The target was a DUF1877 family protein from Blastopirellula.

Target sequence: MGMSCTYRRLPTAELAELEQDSEKGIAYLCSMPGIDMAAMTQMMSDPDAIALHGPEILAAFARAQEDPTRVDLEKDWHALHFLLTGDASLEPDADPEDPLFRVVMGGIPTLLDASYGPARRFDRDEIALIVEALEPLSIEDLRERFSAEAFNEAGIYPEPHPGGWTLDEVEGLLEVFPKLQRLFSDALASHEVVITYIN

Starting binder sequence: MTLRKDGPVFFAERIGDGRFKPSVIAPMFGEMVEMEIPEIEAPPLEGETEDEHVRRVLLKALIRFYRWREDHLYDFLKNL

The predicted pose of the binder on its target:
Amino acid sequence: MGMSCTYRRLPTAELAELEQDSEKGIAYLCSMPGIDMAAMTQMMSDPDAIALHGPEILAAFARAQEDPTRVDLEKDWHALHFLLTGDASLEPDADPEDPLFRVVMGGIPTLLDASYGPARRFDRDEIALIVEALEPLSIEDLRERFSAEAFNEAGIYPEPHPGGWTLDEVEGLLEVFPKLQRLFSDALASHEVVITYIN
Amino acid sequence: MTLRKDGPVFFAERIGDGRFKPSVIAPMFGEMVEMEIPEIEAPPLEGETEDEHVRRVLLKALIRFYRWREDHLYDFLKNL
């Protein structure tokens, strides 16, 4: 089990509710749109459920991946950070004024306690700076920044990385990047906050 | 120390000050399996009781397992 990073946008009032009710907070952190924990447990308890329900479950996963309020980076958060900044450092004070550094390392800790630490909240001013900084970047810009030698030398998570980094391994991240751009811009337009957490 | 939520049962072994080695017993494809969960480093919070602290550790383990289970199932179904 590894460190999987998620971004979500939501109303400020909803975040306040999650912070005040630990059961709601845990359910939120474990949820995937269209799929609930009880349904997943029932399927895993039945050896025939995959054959009976597999196509419906795949459709639910596909619908969850199209959720405009959620972006999953999975394990690619450190790779994204390095592509955006050229800096593998995760130290909070490495470059606190750079909006591109803040995409992965910014935000303020909340009371919503995810598996690898508190979820961090981006407020409107920080979201606006991130939107402006991300707007000119394309998938192709990030692809051109990729260097297997630089990634391997920097020790980008997950580390150790058997066989070394390859461009194919970041293509999934590159496909998600426009969704991350949209998440931040939609949050700004909707007057929502963005949270990020690692499970 | 145990936590049960919708079927899976979580355990945590204390292995040091603020350090825990959790595990889970859960149904996987019709069979109950026991799995180790990565070490959790979670020092107690100020004013937190022992029971509250242990529960918070077990909830972190729960979140790790459920995230892994969703990814594992997706990968399994995608390759059928």

All structures and effects on binding were computed, not measured, and reflect how a structure prediction model judged the interface.

## Variant 1: Glu70

Changing binder glutamate 70 to glutamine was a predicted gain for binding. On the binder's helix, Glu70 had touched only target Met40, whereas Gln70 also reached Met32 and Phe61. A neutral amide probably suited these nonpolar neighbours better than a charge. This variant became the current lead.

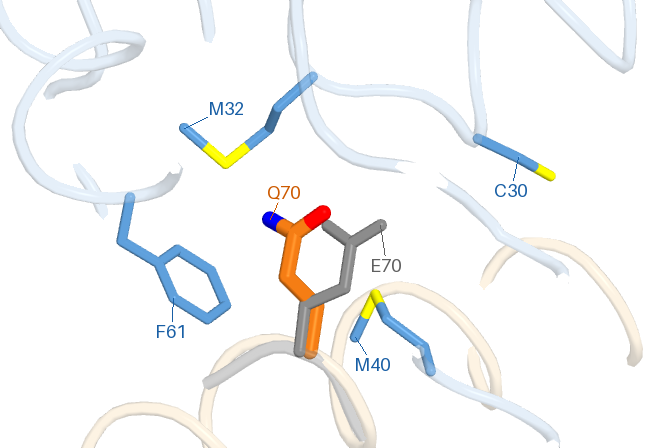
Glutamate 70 (gray) to glutamine (orange), with target Cys30, Met32, Met40 and Phe61 in blue. Here and below, any dashes link polar atoms that lie close in one sampled model; some don't hold up in repeat predictions, and the text doesn't count them.

## Variant 2: Trp68

The call for tryptophan 68 to valine was that predicted binding went sharply down. The helix's Trp68 had rested against target Met1, and with valine the binder could not be placed reliably. A small, branched side chain may have failed to replace the broad ring. The change was dropped.

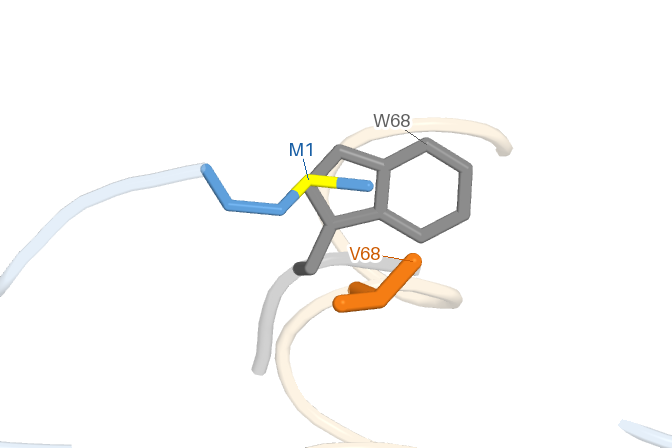
Tryptophan 68 to valine, beside target Met1.

## Variant 3: Arg69

Computed for arginine 69 to leucine was tighter binding to the target. In the current lead, this helix position had touched target Met44, and leucine lay against both Met40 and Met44. Methionines offer a flexible, greasy surface that plausibly favored a hydrocarbon side chain. Binder Ala26 and Phe65 also met target Met44, although binder Gly30 lost its backbone hydrogen bond there. Leu69 joined Gln70 in the current lead.

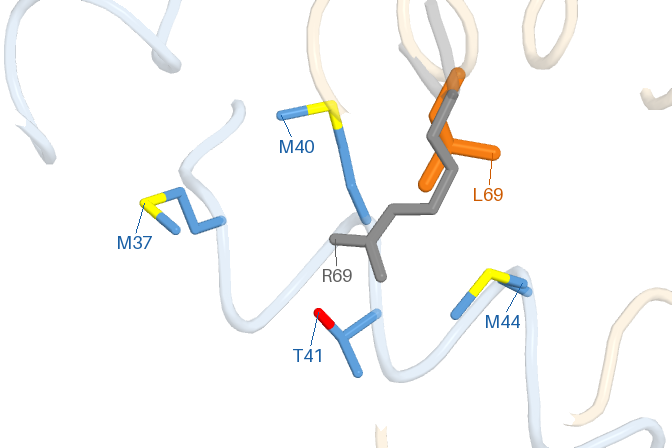
Arginine 69 to leucine, with target Met37, Met40, Thr41 and Met44.

## Variant 4: Asp6

For aspartate 6 to asparagine, the model expected binding to hold. This loop residue had made no lasting target contact, and asparagine only grazed target Thr41, so little seemed at stake. The change was not kept.

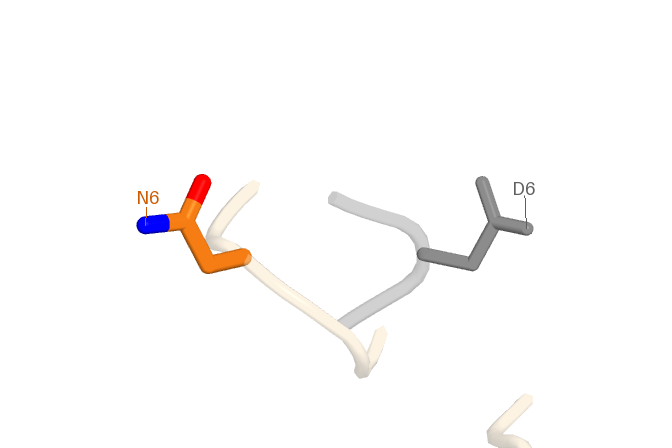
Aspartate 6 to asparagine, with the old binder overlaid on the new pose and no target residue near enough to draw.

## Variant 5: Lys60, Ile63 and Arg67

Together, lysine 60 to leucine, isoleucine 63 to aspartate and arginine 67 to lysine were a large predicted loss. Along the helix, Lys60 had formed a salt bridge with target Asp113, Ile63 had nestled against target Cys30, Ala114, Ser115 and Asn199, and Arg67 had paired with target Asp72. No dependable complex emerged. Removing a charge pair or burying an acid could each have hurt, but the effects were inseparable. The current lead stood.

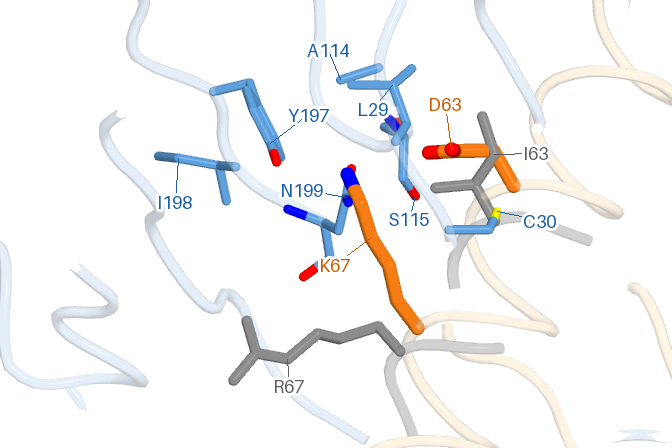
Isoleucine 63 to aspartate and arginine 67 to lysine, overlaid on the earlier pose near target Cys30, Ser115 and Asn199.

## Variant 6: Ile37, Arg64 and Leu73

For isoleucine 37 to valine, arginine 64 to asparagine and leucine 73 to tyrosine, predicted binding was far down. Loop residue Ile37 had touched target Met1. On the helix, Arg64 had hydrogen-bonded to target Ser115, and Leu73 had sat among target Met40, Met43 and Phe61. The model found no convincing arrangement for the variant, leaving the cause unresolved, and it was discarded.

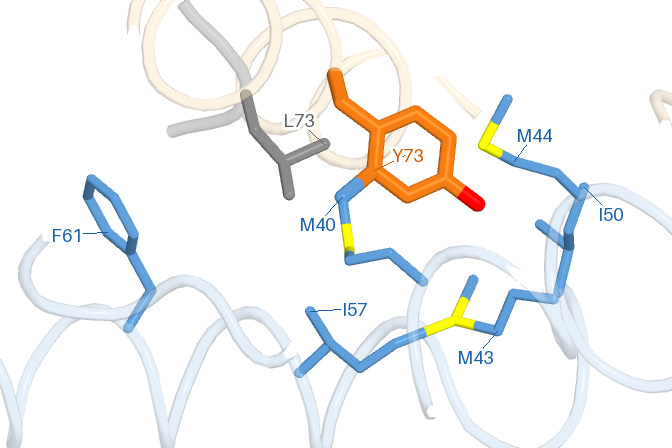
Leucine 73 to tyrosine, among target Met40, Met43, Met44 and Phe61.

## Variant 7: Gly7, Lys60 and Arg64

Glycine 7 to serine, lysine 60 to glutamine and arginine 64 to phenylalanine gave much weaker computed binding. Gly7, in a loop, had merely brushed target Thr41, but Lys60 and Arg64 had gripped the target loop from Asp113 to Tyr116. Glutamine cannot form a salt bridge and phenylalanine lacks arginine's hydrogen-bond donors, perhaps explaining why the binder's placement became uncertain. None was retained.

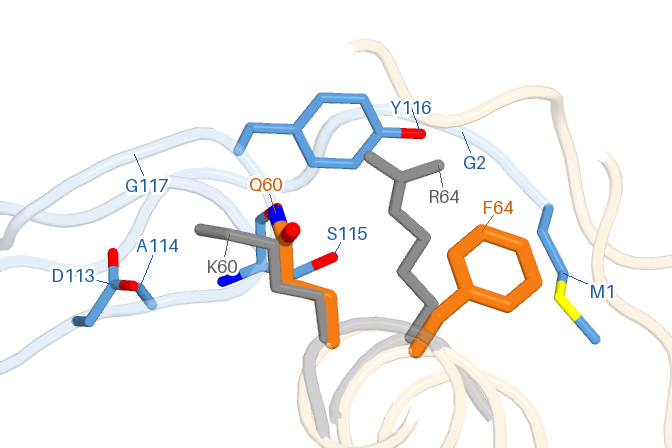
Lysine 60 to glutamine and arginine 64 to phenylalanine, overlaid on the earlier pose near target Asp113, Ser115 and Tyr116.

## Variant 8: Leu73

For leucine 73 to lysine, the model expected binding to fall steeply. Lysine still touched target Phe61 but gave up Met40 and Met43. Because this change came alone, it suggested that the nonpolar patch tolerated a charge poorly. Leu73 stayed.

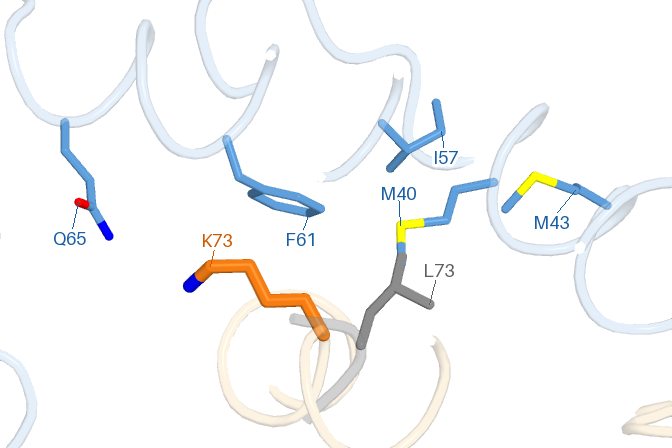
Leucine 73 to lysine, with target Met40, Met43 and Phe61.

## Variant 9: Met1, Met28 and Arg56

Changing binder methionine 1 to lysine, methionine 28 to asparagine and arginine 56 to histidine was a heavy loss for modelled binding. Positions 1 and 56 had little or no target contact before or after, whereas strand position 28 lost its hold on target Met44. The binder shifted, and its Phe29 lost a backbone hydrogen bond to that methionine. This made Asn28 a plausible but unproven cause. The current lead remained.

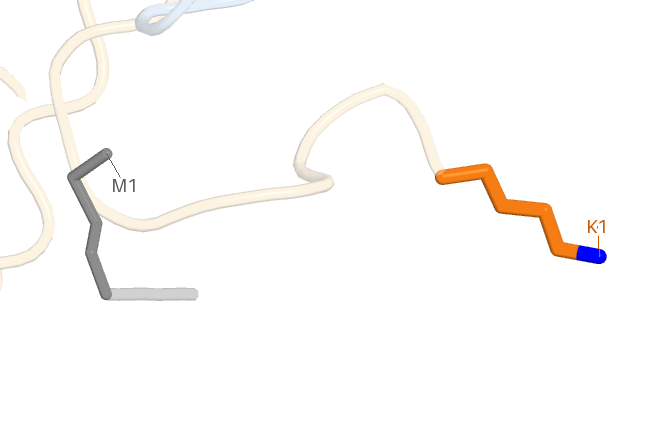
Binder methionine 1 to lysine, with the old binder overlaid on the new pose and no target residue within drawing range.

## Variant 10: Leu62, Phe65 and Leu73

The call on leucine 62 to phenylalanine, phenylalanine 65 to leucine and leucine 73 to phenylalanine put predicted binding far down. Within the helix, Leu65 lost Phe65's contact with target Met44. Yet Phe62 pressed more closely on target Ile26, Cys30 and Met37, and Phe73 exchanged target Phe61 for Met44 and Ile57. These contacts did not readily explain so large a drop. The variant was set aside.

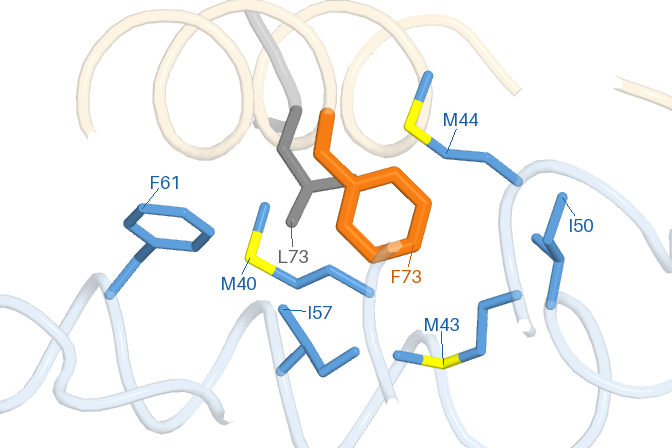
Leucine 73 to phenylalanine, with target Met40, Met43, Met44 and Ile57.

## Variant 11: Ile37, Arg64 and Leu77

Computed for isoleucine 37 to valine, arginine 64 to lysine and leucine 77 to isoleucine was weaker binding. Val37 let go of target Met1. Lys64 traded arginine's side-chain hydrogen bonds with target Ser115 for bonds to the backbone of Gly2 and Asn199, while the helix's Ile77 added target Met43 and Ile50. The new contacts apparently did not compensate, and these conservative changes were dropped.

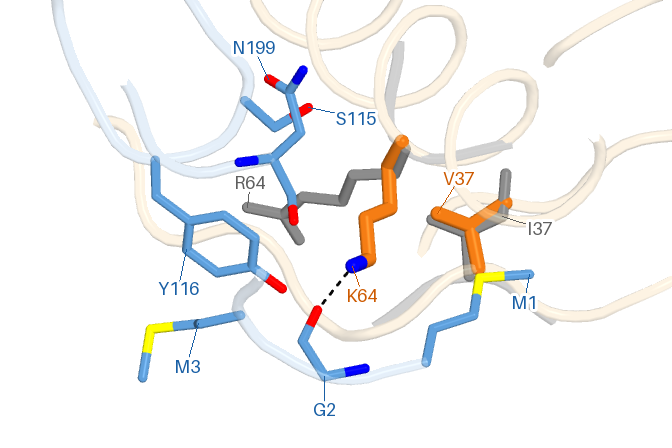
Arginine 64 to lysine and isoleucine 37 to valine, near target Met1, Gly2, Ser115 and Asn199.

## Variant 12: Met35, Ile63 and Leu80

With methionine 35 to isoleucine, isoleucine 63 to alanine and leucine 80 to arginine, binding was expected to fall. Strand position 35 and terminal position 80 stayed at the fringe of the interface. Ala63 touched only target Ile26, giving up Cys30, Ala114, Ser115 and Asn199. Lost bulk there seemed the likeliest cause, though it was not tested alone. The current lead was unchanged.

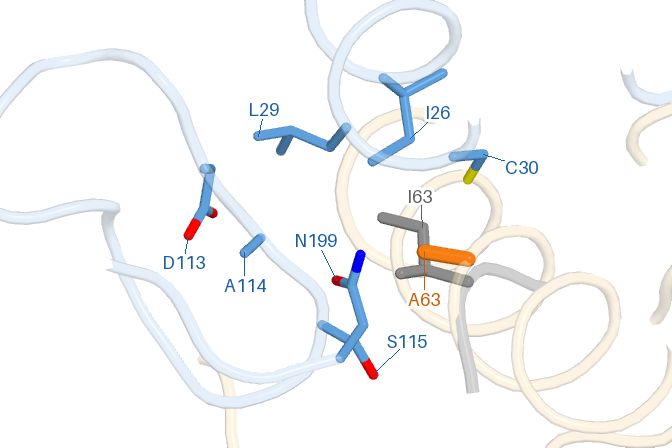
Isoleucine 63 to alanine, with target Ile26, Cys30, Ser115 and Asn199.

## Variant 13: Gln70

Glutamine 70 to lysine was a predicted loss for binding. In the current lead Gln70 touched target Met32, and lysine added Met40 and Phe61, while binder Leu77 lost target Leu58. As with the original glutamate, a charge among nonpolar residues may have been costly. Gln70 was kept.

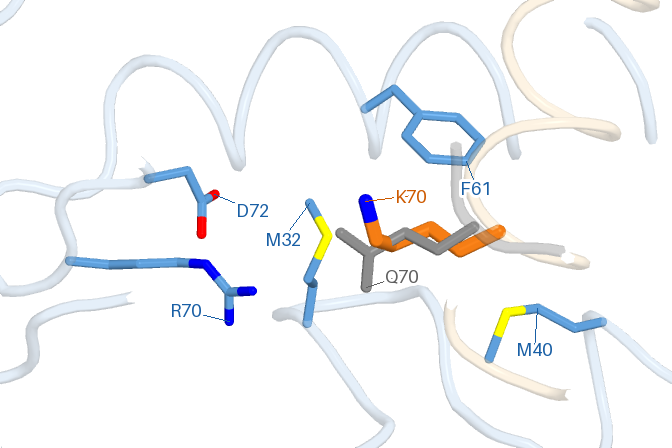
Binder glutamine 70 to lysine, with target Met32, Met40, Phe61 and Arg70.

## Variant 14: Lys60, Leu62 and Leu73

For lysine 60 to aspartate, leucine 62 to methionine and leucine 73 to tyrosine, modelled binding was sharply down. No trustworthy pose was available to inspect. Leu62 had hardly engaged the target, but Asp60 could have repelled target Asp113, and Tyr73 might have crowded the patch around target Met43. All were discarded.

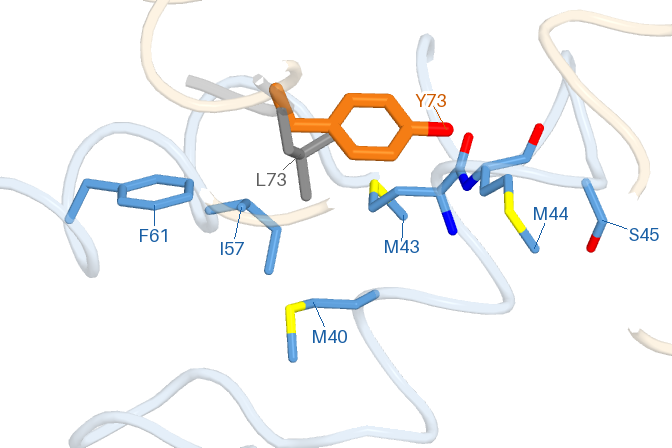
Leucine 73 to tyrosine, overlaid on the earlier pose near target Met40, Met43 and Phe61.

## Variant 15: Tyr66

Tyrosine 66 to methionine gave weaker computed binding. At this helix position, methionine preserved contact with target Cys30 and Met37 but lost Met40 and the hydrogen bond to Thr41. Tyrosine's combination of ring and hydroxyl probably suited this mixed surface better, and it stayed.

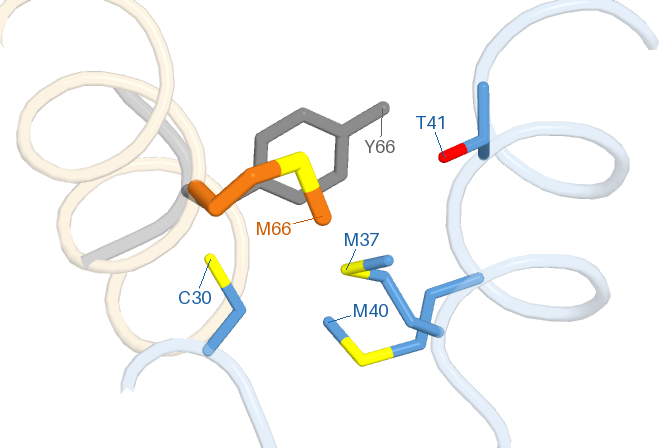
Tyrosine 66 to methionine, with target Cys30, Met37, Met40 and Thr41.

## Variant 16: Asp6, Pro8 and Met35

For aspartate 6 to asparagine, proline 8 to serine and methionine 35 to lysine, the model expected binding to rise. Asn6 settled against target Ala38 and Thr41, and Lys35 lay closer along target Met1. Strand residue Ser8 gave up proline's glancing contacts. Binder Lys5 also reached target Met37, and binder Gly30 formed a backbone hydrogen bond with target Ser45, although some packing on target Met44 disappeared.

Asn6 alone had been neutral, so the gain apparently needed at least one of the other changes. All three entered the current lead.

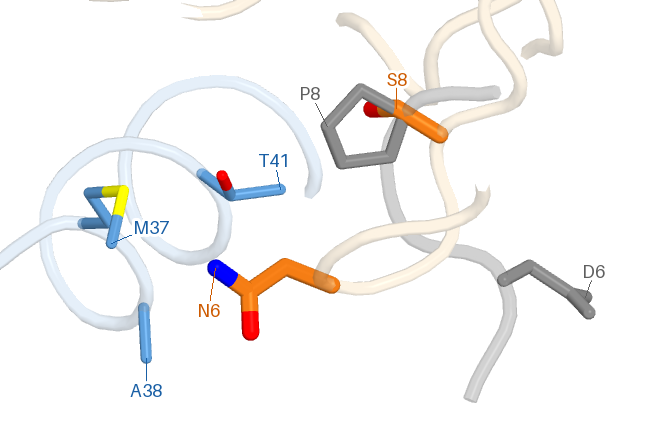
Aspartate 6 to asparagine and proline 8 to serine, with the old binder overlaid on the new pose near target Met37, Ala38 and Thr41.

## Variant 17: Leu59

Leucine 59 to valine was predicted to be binding-neutral. Either side chain reached from the helix to target Ile26, suggesting that a smaller nonpolar group sufficed. The current lead kept leucine.

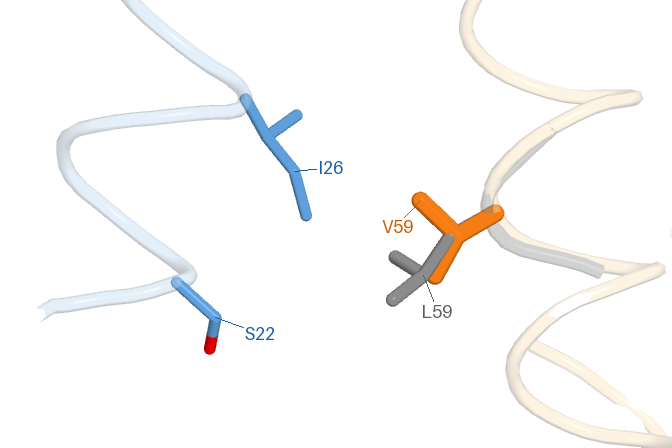
Leucine 59 to valine, beside target Ser22 and Ile26.

## Variant 18: Gln70

The call for glutamine 70 to histidine was that predicted binding went down. Both residues touched target Met32, Met40 and Phe61, so the contacts did not explain the difference. A rigid ring may have fitted less comfortably than a flexible amide. Glutamine remained.

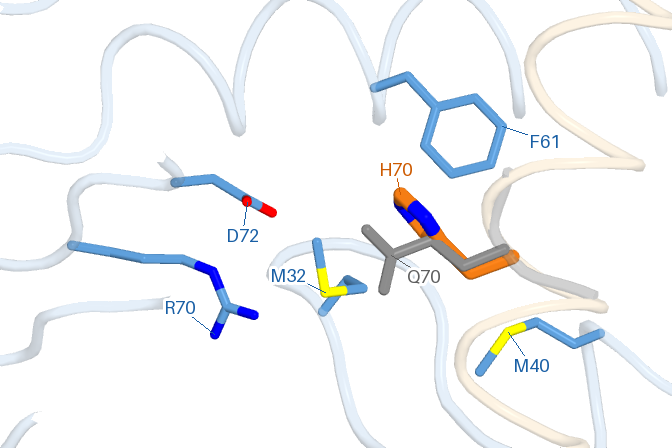
Binder glutamine 70 to histidine, with target Met32, Met40, Phe61 and Arg70.

## The resulting design

The best design was variant 16, whose predicted binding was far better than the starting binder's and whose interface was modelled with confidence. It carried the new residues Asn6, Ser8, Lys35, Leu69 and Gln70.

Final binder sequence: MTLRKNGSVFFAERIGDGRFKPSVIAPMFGEMVEKEIPEIEAPPLEGETEDEHVRRVLLKALIRFYRWLQDHLYDFLKNL

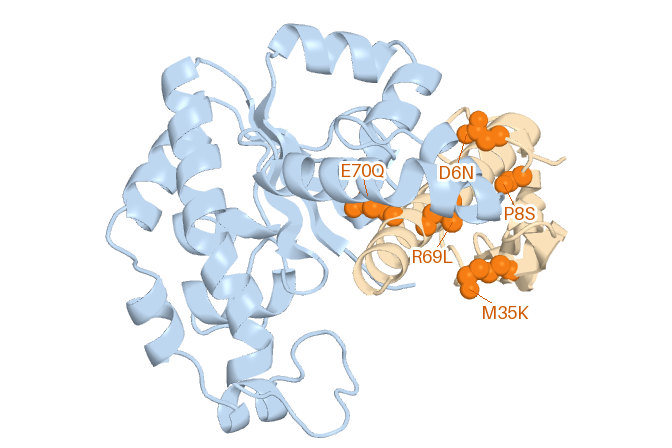
The final complex, with the target pale blue, the binder pale orange and side chains that differ from the start as orange spheres.

The predictions favored a binder helix presenting uncharged side chains to the target's methionine-rich surface. Single changes supported tyrosine at binder position 66, tryptophan at 68, leucine at 69 and 73, and glutamine at 70, while position 59 accepted leucine or valine. Combined changes suggested, less firmly, keeping binder Ile63 for bulk, and binder Lys60, Arg64 and Arg67 for polar contacts with target Asp113, Ser115 and Asp72, respectively. Outside the helix, Asn6, Ser8 and Lys35 were favored as a set, and binder Phe29 retained its backbone bond to target Met44.

The predictions disfavored the charged residues tried at binder positions 69, 70 and 73, histidine at 70, and the non-aromatic replacements at 66 and 68. Every variant with an aromatic residue at 73 also fared much worse, though always alongside other changes.